Mutating a minibinder against a bacterial DUF736 protein

The target is a bacterial DUF736 domain-containing protein: MQRIGSFSRTEDGIFEGKVATLTVQIDVKFIPNPDVEDADSKLPDLLAFSNGAEIGAGWAKQEGGKPVFYTIRLDDPSWAAPLNAALFQNKFRSTRFDLVWSRVPARYADDA

The starting minibinder is: SREERRAMARAAERSPAGLLAYGIALIARIVELMESGRKLRPEAVQTVLRSFEGMAKKNPELRPLWDRLNALYNRRFAQ

Predicted complex (target, then binder):
């Protein structure tokens, strides 16, 4: 619904970019989670850092035949609520990713 | 341990050399897990593959490990 960030996957293997809203302007890095376990699919696949502080996480999702995307949760004690968004690979620039936010809770389809 | 692995990730995000060492260790561990018959989520393996693809092209120490993981991923999940 609204793009709030633009990221690139660097040659050093991490997502780097900026998140910008009316009240939040931060640099963010996503790095693969080292905890890869076969029994617990609830673990995030990405860890989010800003200025050395862990600020959130991402969970890889894939629909058949399409590129992997991530559901993202960022949070800070100074915020009224967590920031929930999705990170999508740009269709035409494979090293670019867009962080997209929407107000609408999108959990109804998961309950079905 | 999980705490030790998390500390490695935090240290790795701070330097390119640390990130390369982190990628080597992580990919080697995933290869070991998959070759031992452990079930991993294909999206998790793909995340690691895509995250380190550029570094593998540029770093001969990482390239064989990355290729091996990519072959395992394709053999197991690309059906």
């Amino acid at each position: 619904m609204q793009r709030i960030g633009s990221f690139s996957r660097t040659e050093d293997g991490i997502f780097e970019g900026k998140v910008a809203t009316l009240t939040v302007q931060i640099d963010v890095k996503f790095i693969p989670n080292p905890d890869v376990e076969d029994a617990d699919s609830k673990l995030p696949d990405l860890l989010a850092f800003s200025n050395g502080a862990e600020i959130g996480a991402g969970w890889a999702k894939q629909e058949g035949g399409k590129p992997v995307f991530y559901t993202i949760r960022l949070d800070d004690p100074s915020w009224a609520a967590p920031l929930n968004a999705a990170l999508f690979q740009n269709k035409f620039r494979s090293t670019r990713f867009d962080l997209v936010w929407s107000r609408v809770p999108a959990r109804y389809a998961d309950d079905a | 341990s999980r705490e030790e692995r998390r500390a490695m990730a935090r240290a790795a995000e701070r330097s390119p050399a640390g990130l390369l060492a982190y990628g080597i260790a992580l990919i080697a561990r995933i290869v070991e897990l998959m070759e031992s018959g452990r079930k991993l989520r294909p999206e998790a393996v793909q995340t690691v593959l895509r995250s380190f693809e550029g570094m593998a092209k540029k770093n001969p120490e990482l390239r064989p490990l990355w290729d091996r993981l990519n072959a395992l991923y394709n053999r197991r999940f690309a059906q």

All structures and binding effects here are computed predictions, and none has been tested by experiment.

Round 1. We begin with A9→R + E13→R + Y73→F on the starting design, our template, or best design so far. In helix 1, A9 rests on target P34, while E13 lies against target I31 and F49 and makes a backbone hydrogen bond to target K29. Y73, in helix 4, has no lasting contact. The variant scores far below the template and has no reliable docked position. Two long, positive side chains may suit this largely nonpolar patch poorly.

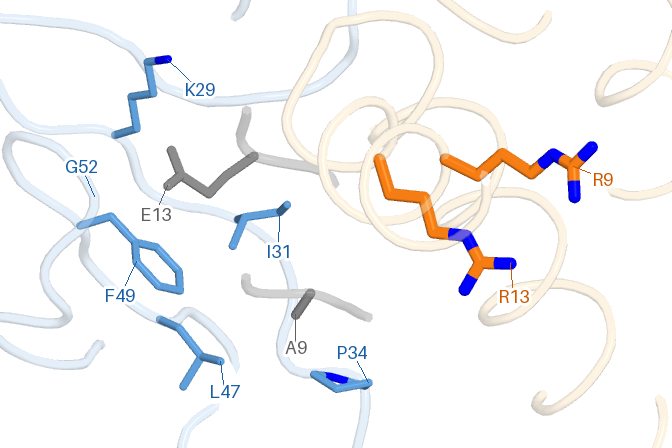
E13→R and A9→R, overlaid on the template's pose near target K29, I31, P34 and F49, with old side chains gray, new ones orange and target residues blue. The close-ups each come from a single predicted structure, whose polar contacts are dashed; the text counts only contacts that most of the models share.

Round 2. Next comes R6→Q + L40→H + R41→E. R6, in helix 1, touches target L47 and forms a salt bridge with target E54. In the loop between helices 2 and 3, L40 touches target V36, and R41 meets target S41 and D45. The modelled interaction gets much weaker, and its geometry is uncertain. Removing two salt bridges and placing an acid near target D45 could both contribute.

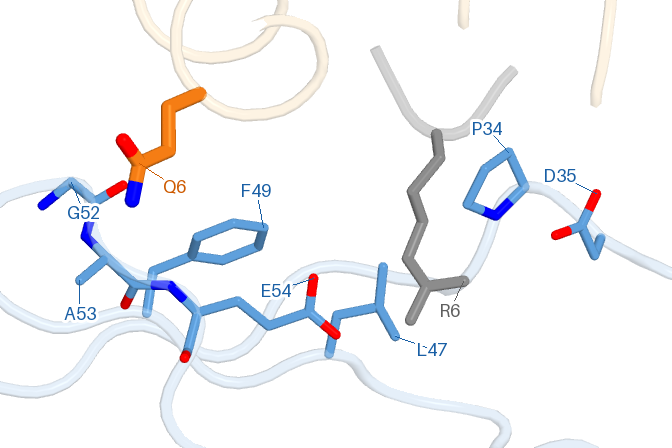
R6→Q, overlaid on the template's pose near target L47, F49 and E54.

Round 3. L26→F + F52→V changes two residues that lie on target prolines: L26 in helix 2 on P34, and F52 in helix 3 on P32. The pair ranks far lower, with no dependable placement. Both replacements are hydrophobic, so shape may matter here as well as chemistry.

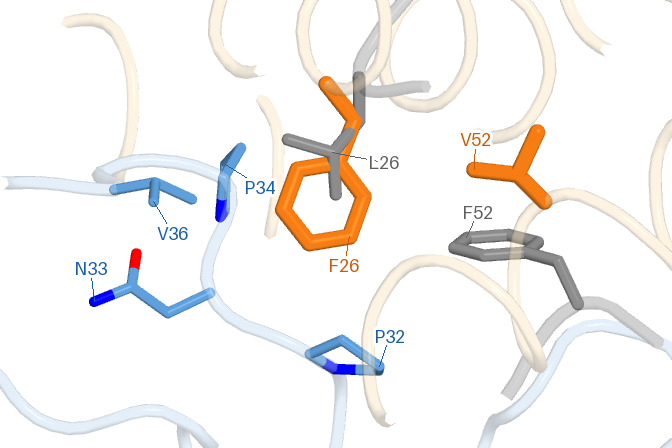
L26→F and F52→V beside target P32, N33, P34 and V36.

Round 4. R50→Q replaces a helix 3 arginine that only grazes target R9. The mutation is predicted to be harmless, though no improvement, and the template stays. Q50 makes a backbone hydrogen bond with target R9. Removing a positive charge near another might seem useful, but the original contact is probably too marginal to matter.

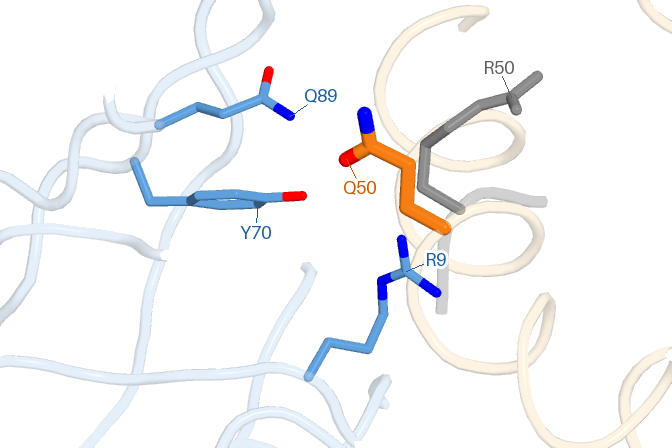
R50→Q near target R9, Y70 and Q89.

Round 5. With R2→P we change the start of helix 1, where R2 leans on target D35 and forms salt bridges with both D35 and E37. The variant ranks about level and is not kept. P2 just brushes target D35. Exposed salt bridges often contribute little, and proline is usually tolerated in a helix's first turn.

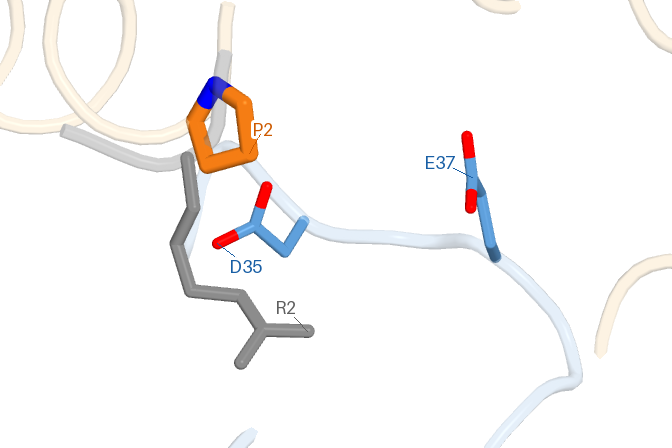
R2→P near target D35 and E37.

Round 6. In L26→V + E43→Q, the leucine comes from the contact with target P34, and the helix 3 glutamate from beside target A60. This is a much poorer predicted binder. Both new residues keep those partners, although binder Q46 loses target V68. Valine may cover the proline less well, and it is less suited to helices, but the two mutations cannot be separated.

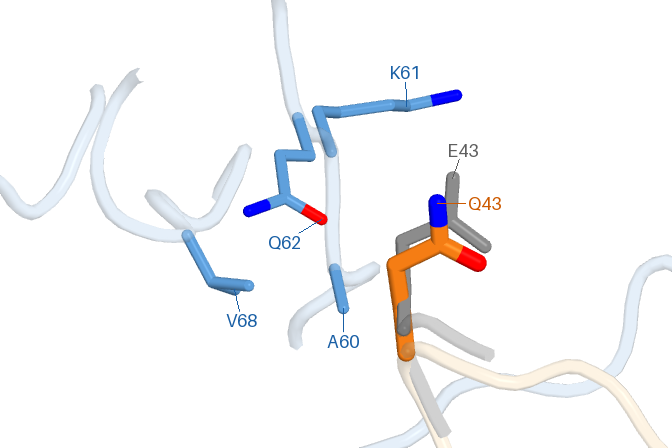
E43→Q near target A60, K61, Q62 and V68.

Round 7. Now take L40→E + K58→V. Loop residue L40 sits against target V36, and K58 in helix 3 pairs with target E11. The combination is predicted to be very harmful, and no convincing complex emerges. It gives up a salt bridge and puts an acid beside the target's acidic D35, E37 and D38, either of which may be costly.

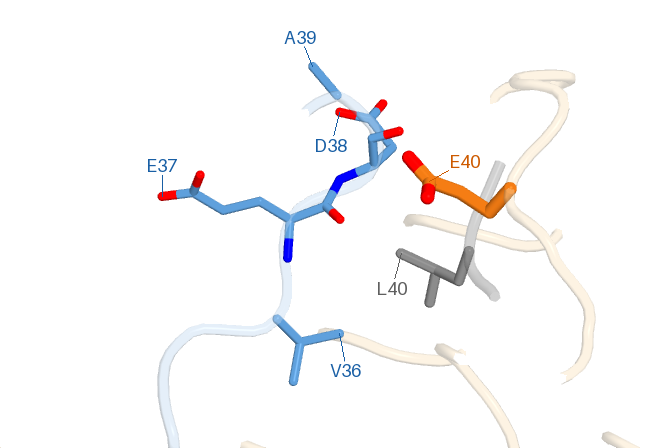
L40→E, overlaid on the template's pose near target V36, E37 and D38.

Round 8. L40→I + V48→L + F52→L exchanges hydrophobic residues for other hydrophobic residues. L40 contacts target V36, and in helix 3, F52 lies on target P32 while V48 only skims it. The design scores far below the template, and its docking is unresolved. Even these modest changes in shape may upset the fit to the target or the packing of the binder's own helices.

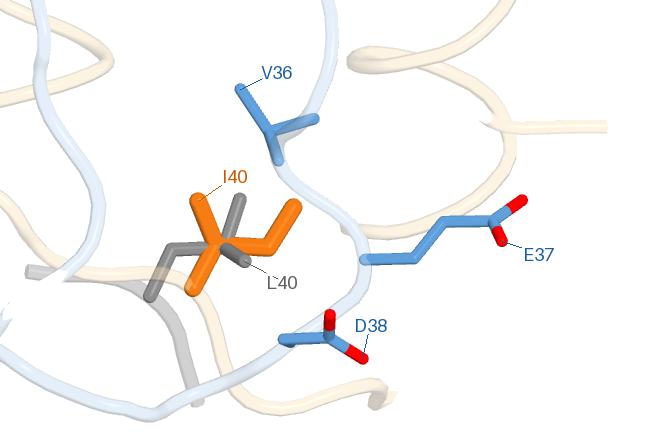
L40→I beside target V36, E37 and D38.

Round 9. R41→K alters the loop arginine that touches target S41 and forms a salt bridge with target D45. The modelled interaction gets weaker. K41 keeps the salt bridge but loses target S41, while binder E43 gains target Q62 and binder S51 gains hydrogen bonds to target G13. Those contacts do not clearly explain the drop.

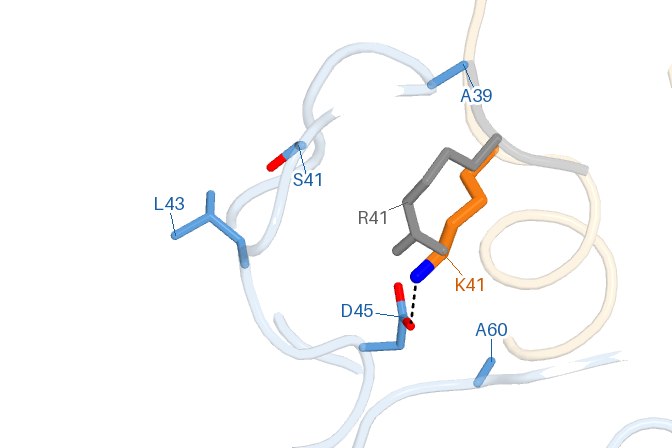
R41→K near target S41, L43 and D45.

Round 10. Consider A9→L + D67→E. A9 offers target P34 only a methyl group, and D67 in helix 4 has no regular partner on the target. The variant ranks higher and becomes the template. L9 reaches both target I31 and P34, while E67 stays out of contact. Binder R29, R38 and L40 gain contacts with target E37, as binder R2 loses its contacts and R6 leaves target L47. Better coverage of the nonpolar patch by leucine is a plausible reason, though it is not tested alone.

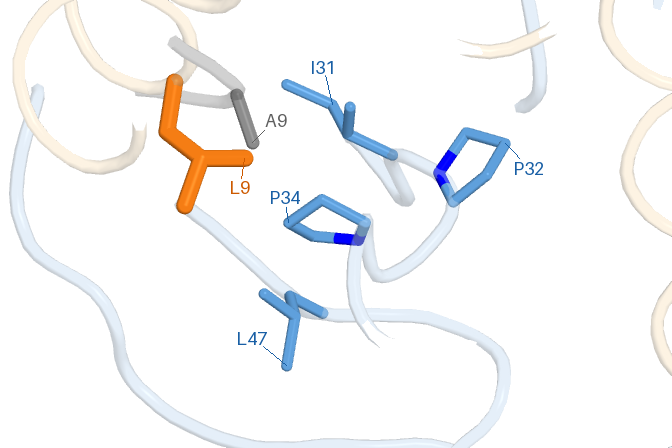
A9→L beside target I31, P32, P34 and L47.

Round 11. On this template, L26→A shortens the helix 2 leucine lying on target P34. The result is a far poorer predicted binder. A26 still touches the proline, but binder L9 no longer does. Binder R50 also loses a hydrogen bond with target R9, and L40 regains target V36. This single mutation suggests that leucine's size and shape support the packing around target P34, consistent with the variants carrying valine or phenylalanine.

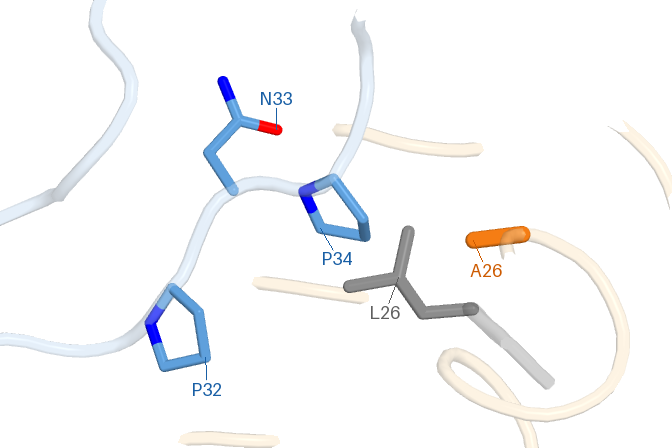
L26→A beside target P32, N33 and P34.

Round 12. Next is Y22→F + S51→P. Y22, in helix 2, lies against target I31 and P34 and hydrogen-bonds to the backbone of target P32. S51, in helix 3, touches target I14 and P32. The pair scores about even with the template, which stays. F22 loses the hydrogen bond but contacts all three of its target neighbors, and P51 meets target R9. Among other shifts, binder F52 leaves target P32 and binder L33 gains target V36. The ring at 22 may matter more than its hydroxyl.

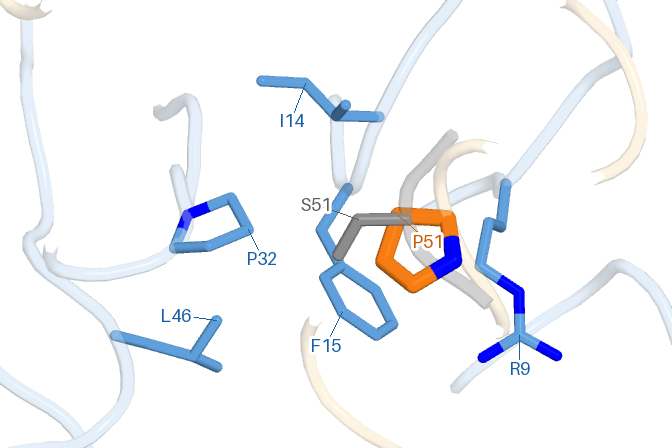
S51→P near target R9, I14, P32 and L46.

Round 13. We revisit R41→K, with the loop arginine now touching target A39 and still paired with target D45. This time the mutation is predicted to be harmless, but it is not adopted. K41 keeps both contacts, though binder L40 loses target E37. Set beside round 9, this suggests that lysine's ability to stand in depends on the surrounding interface.

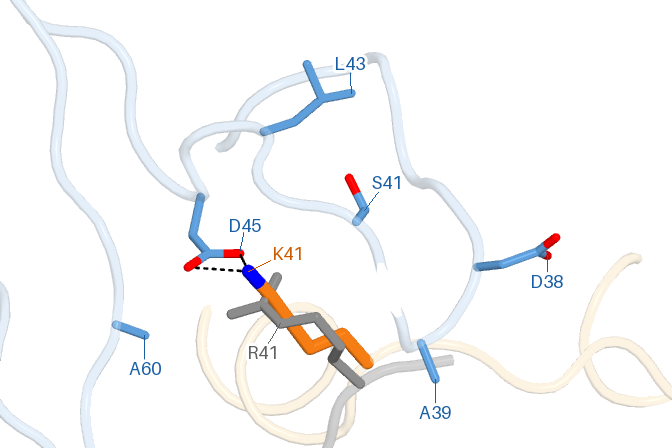
R41→K near target A39, S41 and D45.

Round 14. L9→F + R29→Y + F52→Q involves three helices. L9 covers target I31 and P34, R29 forms a salt bridge with target E37, and F52 contacts target I14 and P32. The variant ranks far lower and cannot be placed with confidence. Crowding at 9, the missing charge at 29 and a polar group at 52 are all possible causes.

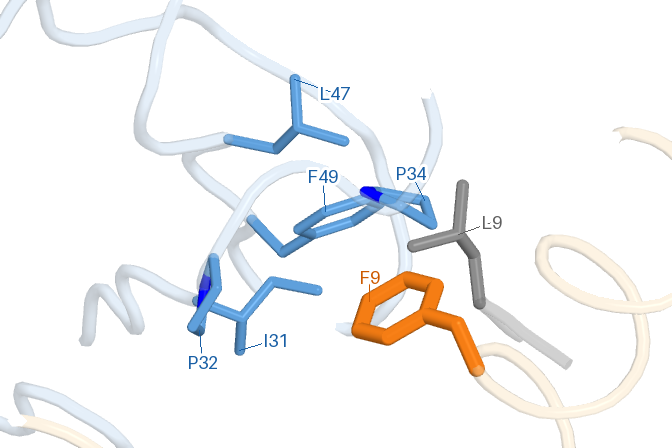
L9→F near target I31, P32, P34, L47 and F49.

Round 15. In R5→V + Y22→S + R50→K, helix 1 residue R5 starts out touching target P34 and paired with target D35. Y22 spans target I31, P32 and P34, and R50 has a backbone hydrogen bond with the like-charged target R9. The modelled interaction gets much weaker, leaving no trustworthy arrangement. Losing the ring at 22 is a reasonable suspect, since phenylalanine is tolerated there, but so is losing R5's salt bridge.

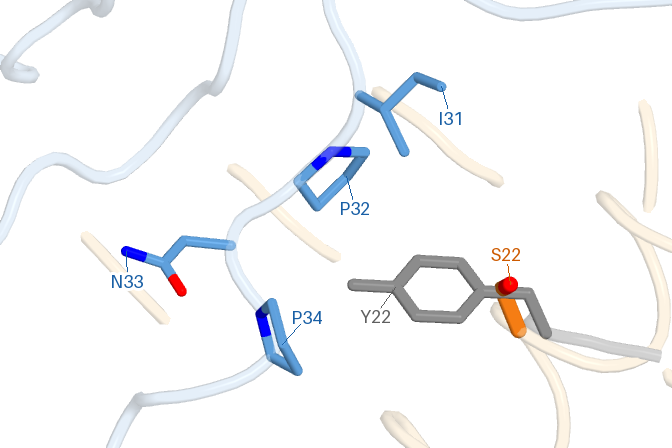
Y22→S, overlaid on the template's pose near target I31, P32 and P34.

Round 16. L40→I + R41→Y + A44→D covers the loop and the start of helix 3. L40 contacts target E37, R41 meets target A39 and D45, and A44 lies just within reach of D45. The set is predicted to be very harmful, and the binding mode is unclear. Removing a positive charge and adding a negative one near target D45 probably makes the local charges less favorable.

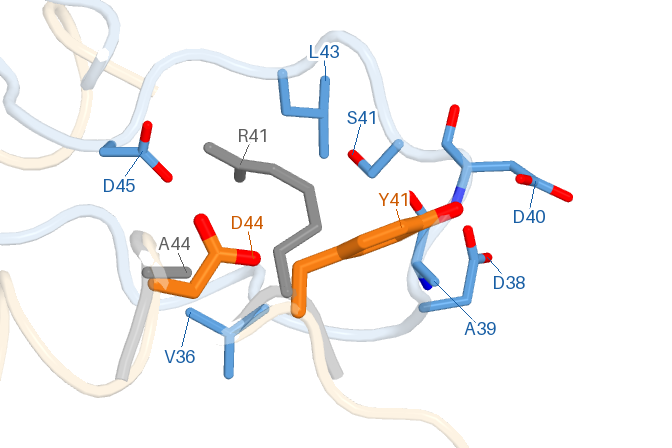
R41→Y and A44→D, overlaid on the template's pose near target V36, D38 and D45.

Round 17. Q46→Y changes the helix 3 glutamine that rests on target V68. The design scores above the template and replaces it. Y46 keeps the same partner, while binder L33 gains target E37 and binder V48 settles on target P32. The aromatic ring likely gives the valine a broader nonpolar surface, and here the gain belongs to a single mutation.

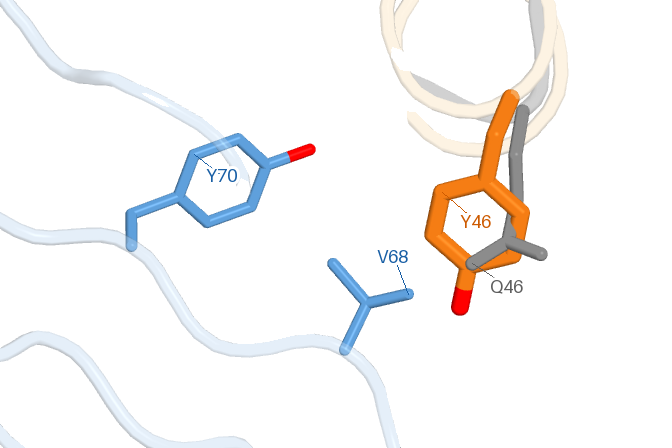
Q46→Y beside target V68 and Y70.

Round 18. E43→L + T47→V + E53→R lies wholly within helix 3. E43 touches target A60, T47 contacts target D45, L46 and Y70 and hydrogen-bonds to the tyrosine, and E53 has no stable partner. This is a better predicted binder and becomes the template. L43 reaches target A60 and K61, while V47 gives up the hydrogen bond and sits against target P32 and L46. R53 forms a salt bridge with target D12, and the backbones of R53 and binder G54 both bond to that residue. Binder K58 loses target E11 and D12, and L9 loses target I31. Nonpolar packing and better-matched charge may both help, but their shares are unknown.

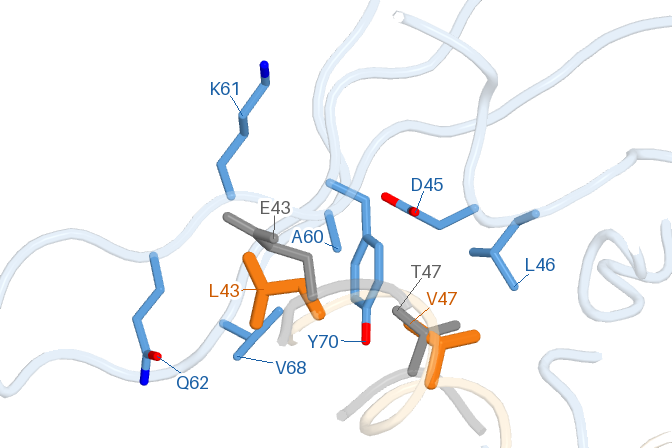
T47→V and E43→L near target L46, A60, K61 and Y70.

The round 18 design is the best overall. It carries A9→L + E43→L + Q46→Y + T47→V + E53→R + D67→E and ranks far higher than the start, with a confidently predicted interface.

Its sequence is: SREERRAMLRAAERSPAGLLAYGIALIARIVELMESGRKLRPLAVYVVLRSFRGMAKKNPELRPLWERLNALYNRRFAQ

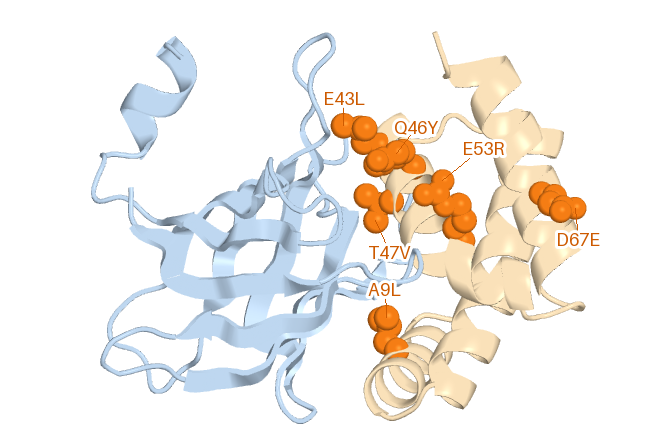
The whole final complex, with the target pale blue, the binder pale orange and the side chains that differ from the start as orange spheres.

So what does this target want? The predictions favor a closely fitted nonpolar surface around target I31, P32 and P34. The binder supplies leucines at 9 and 26, an aromatic ring at 22, and V47, V48 and F52. Of these, only L26 is shown to matter by a single mutation. Along helix 3, the predictions also favor tyrosine at 46 against target V68 and, less certainly, leucine at 43 against target A60 and K61.

Around that core, the favored design meets acidic target residues with positive side chains: R5 at D35, R6 at E54, R38 at E37, R41 at D45 and R53 at D12. Arginine is the safer choice at 41, where it also hydrogen-bonds to the target's backbone in the final model. Binder positions 2 and 50 appear more forgiving.

The predictions argue against shrinking L26 and, more tentatively, against arginines at 9 and 13 or acids at 40, 41 and 44. L40 and F52 are also best kept, since every variant replacing either ranks far lower, although always in the company of other mutations.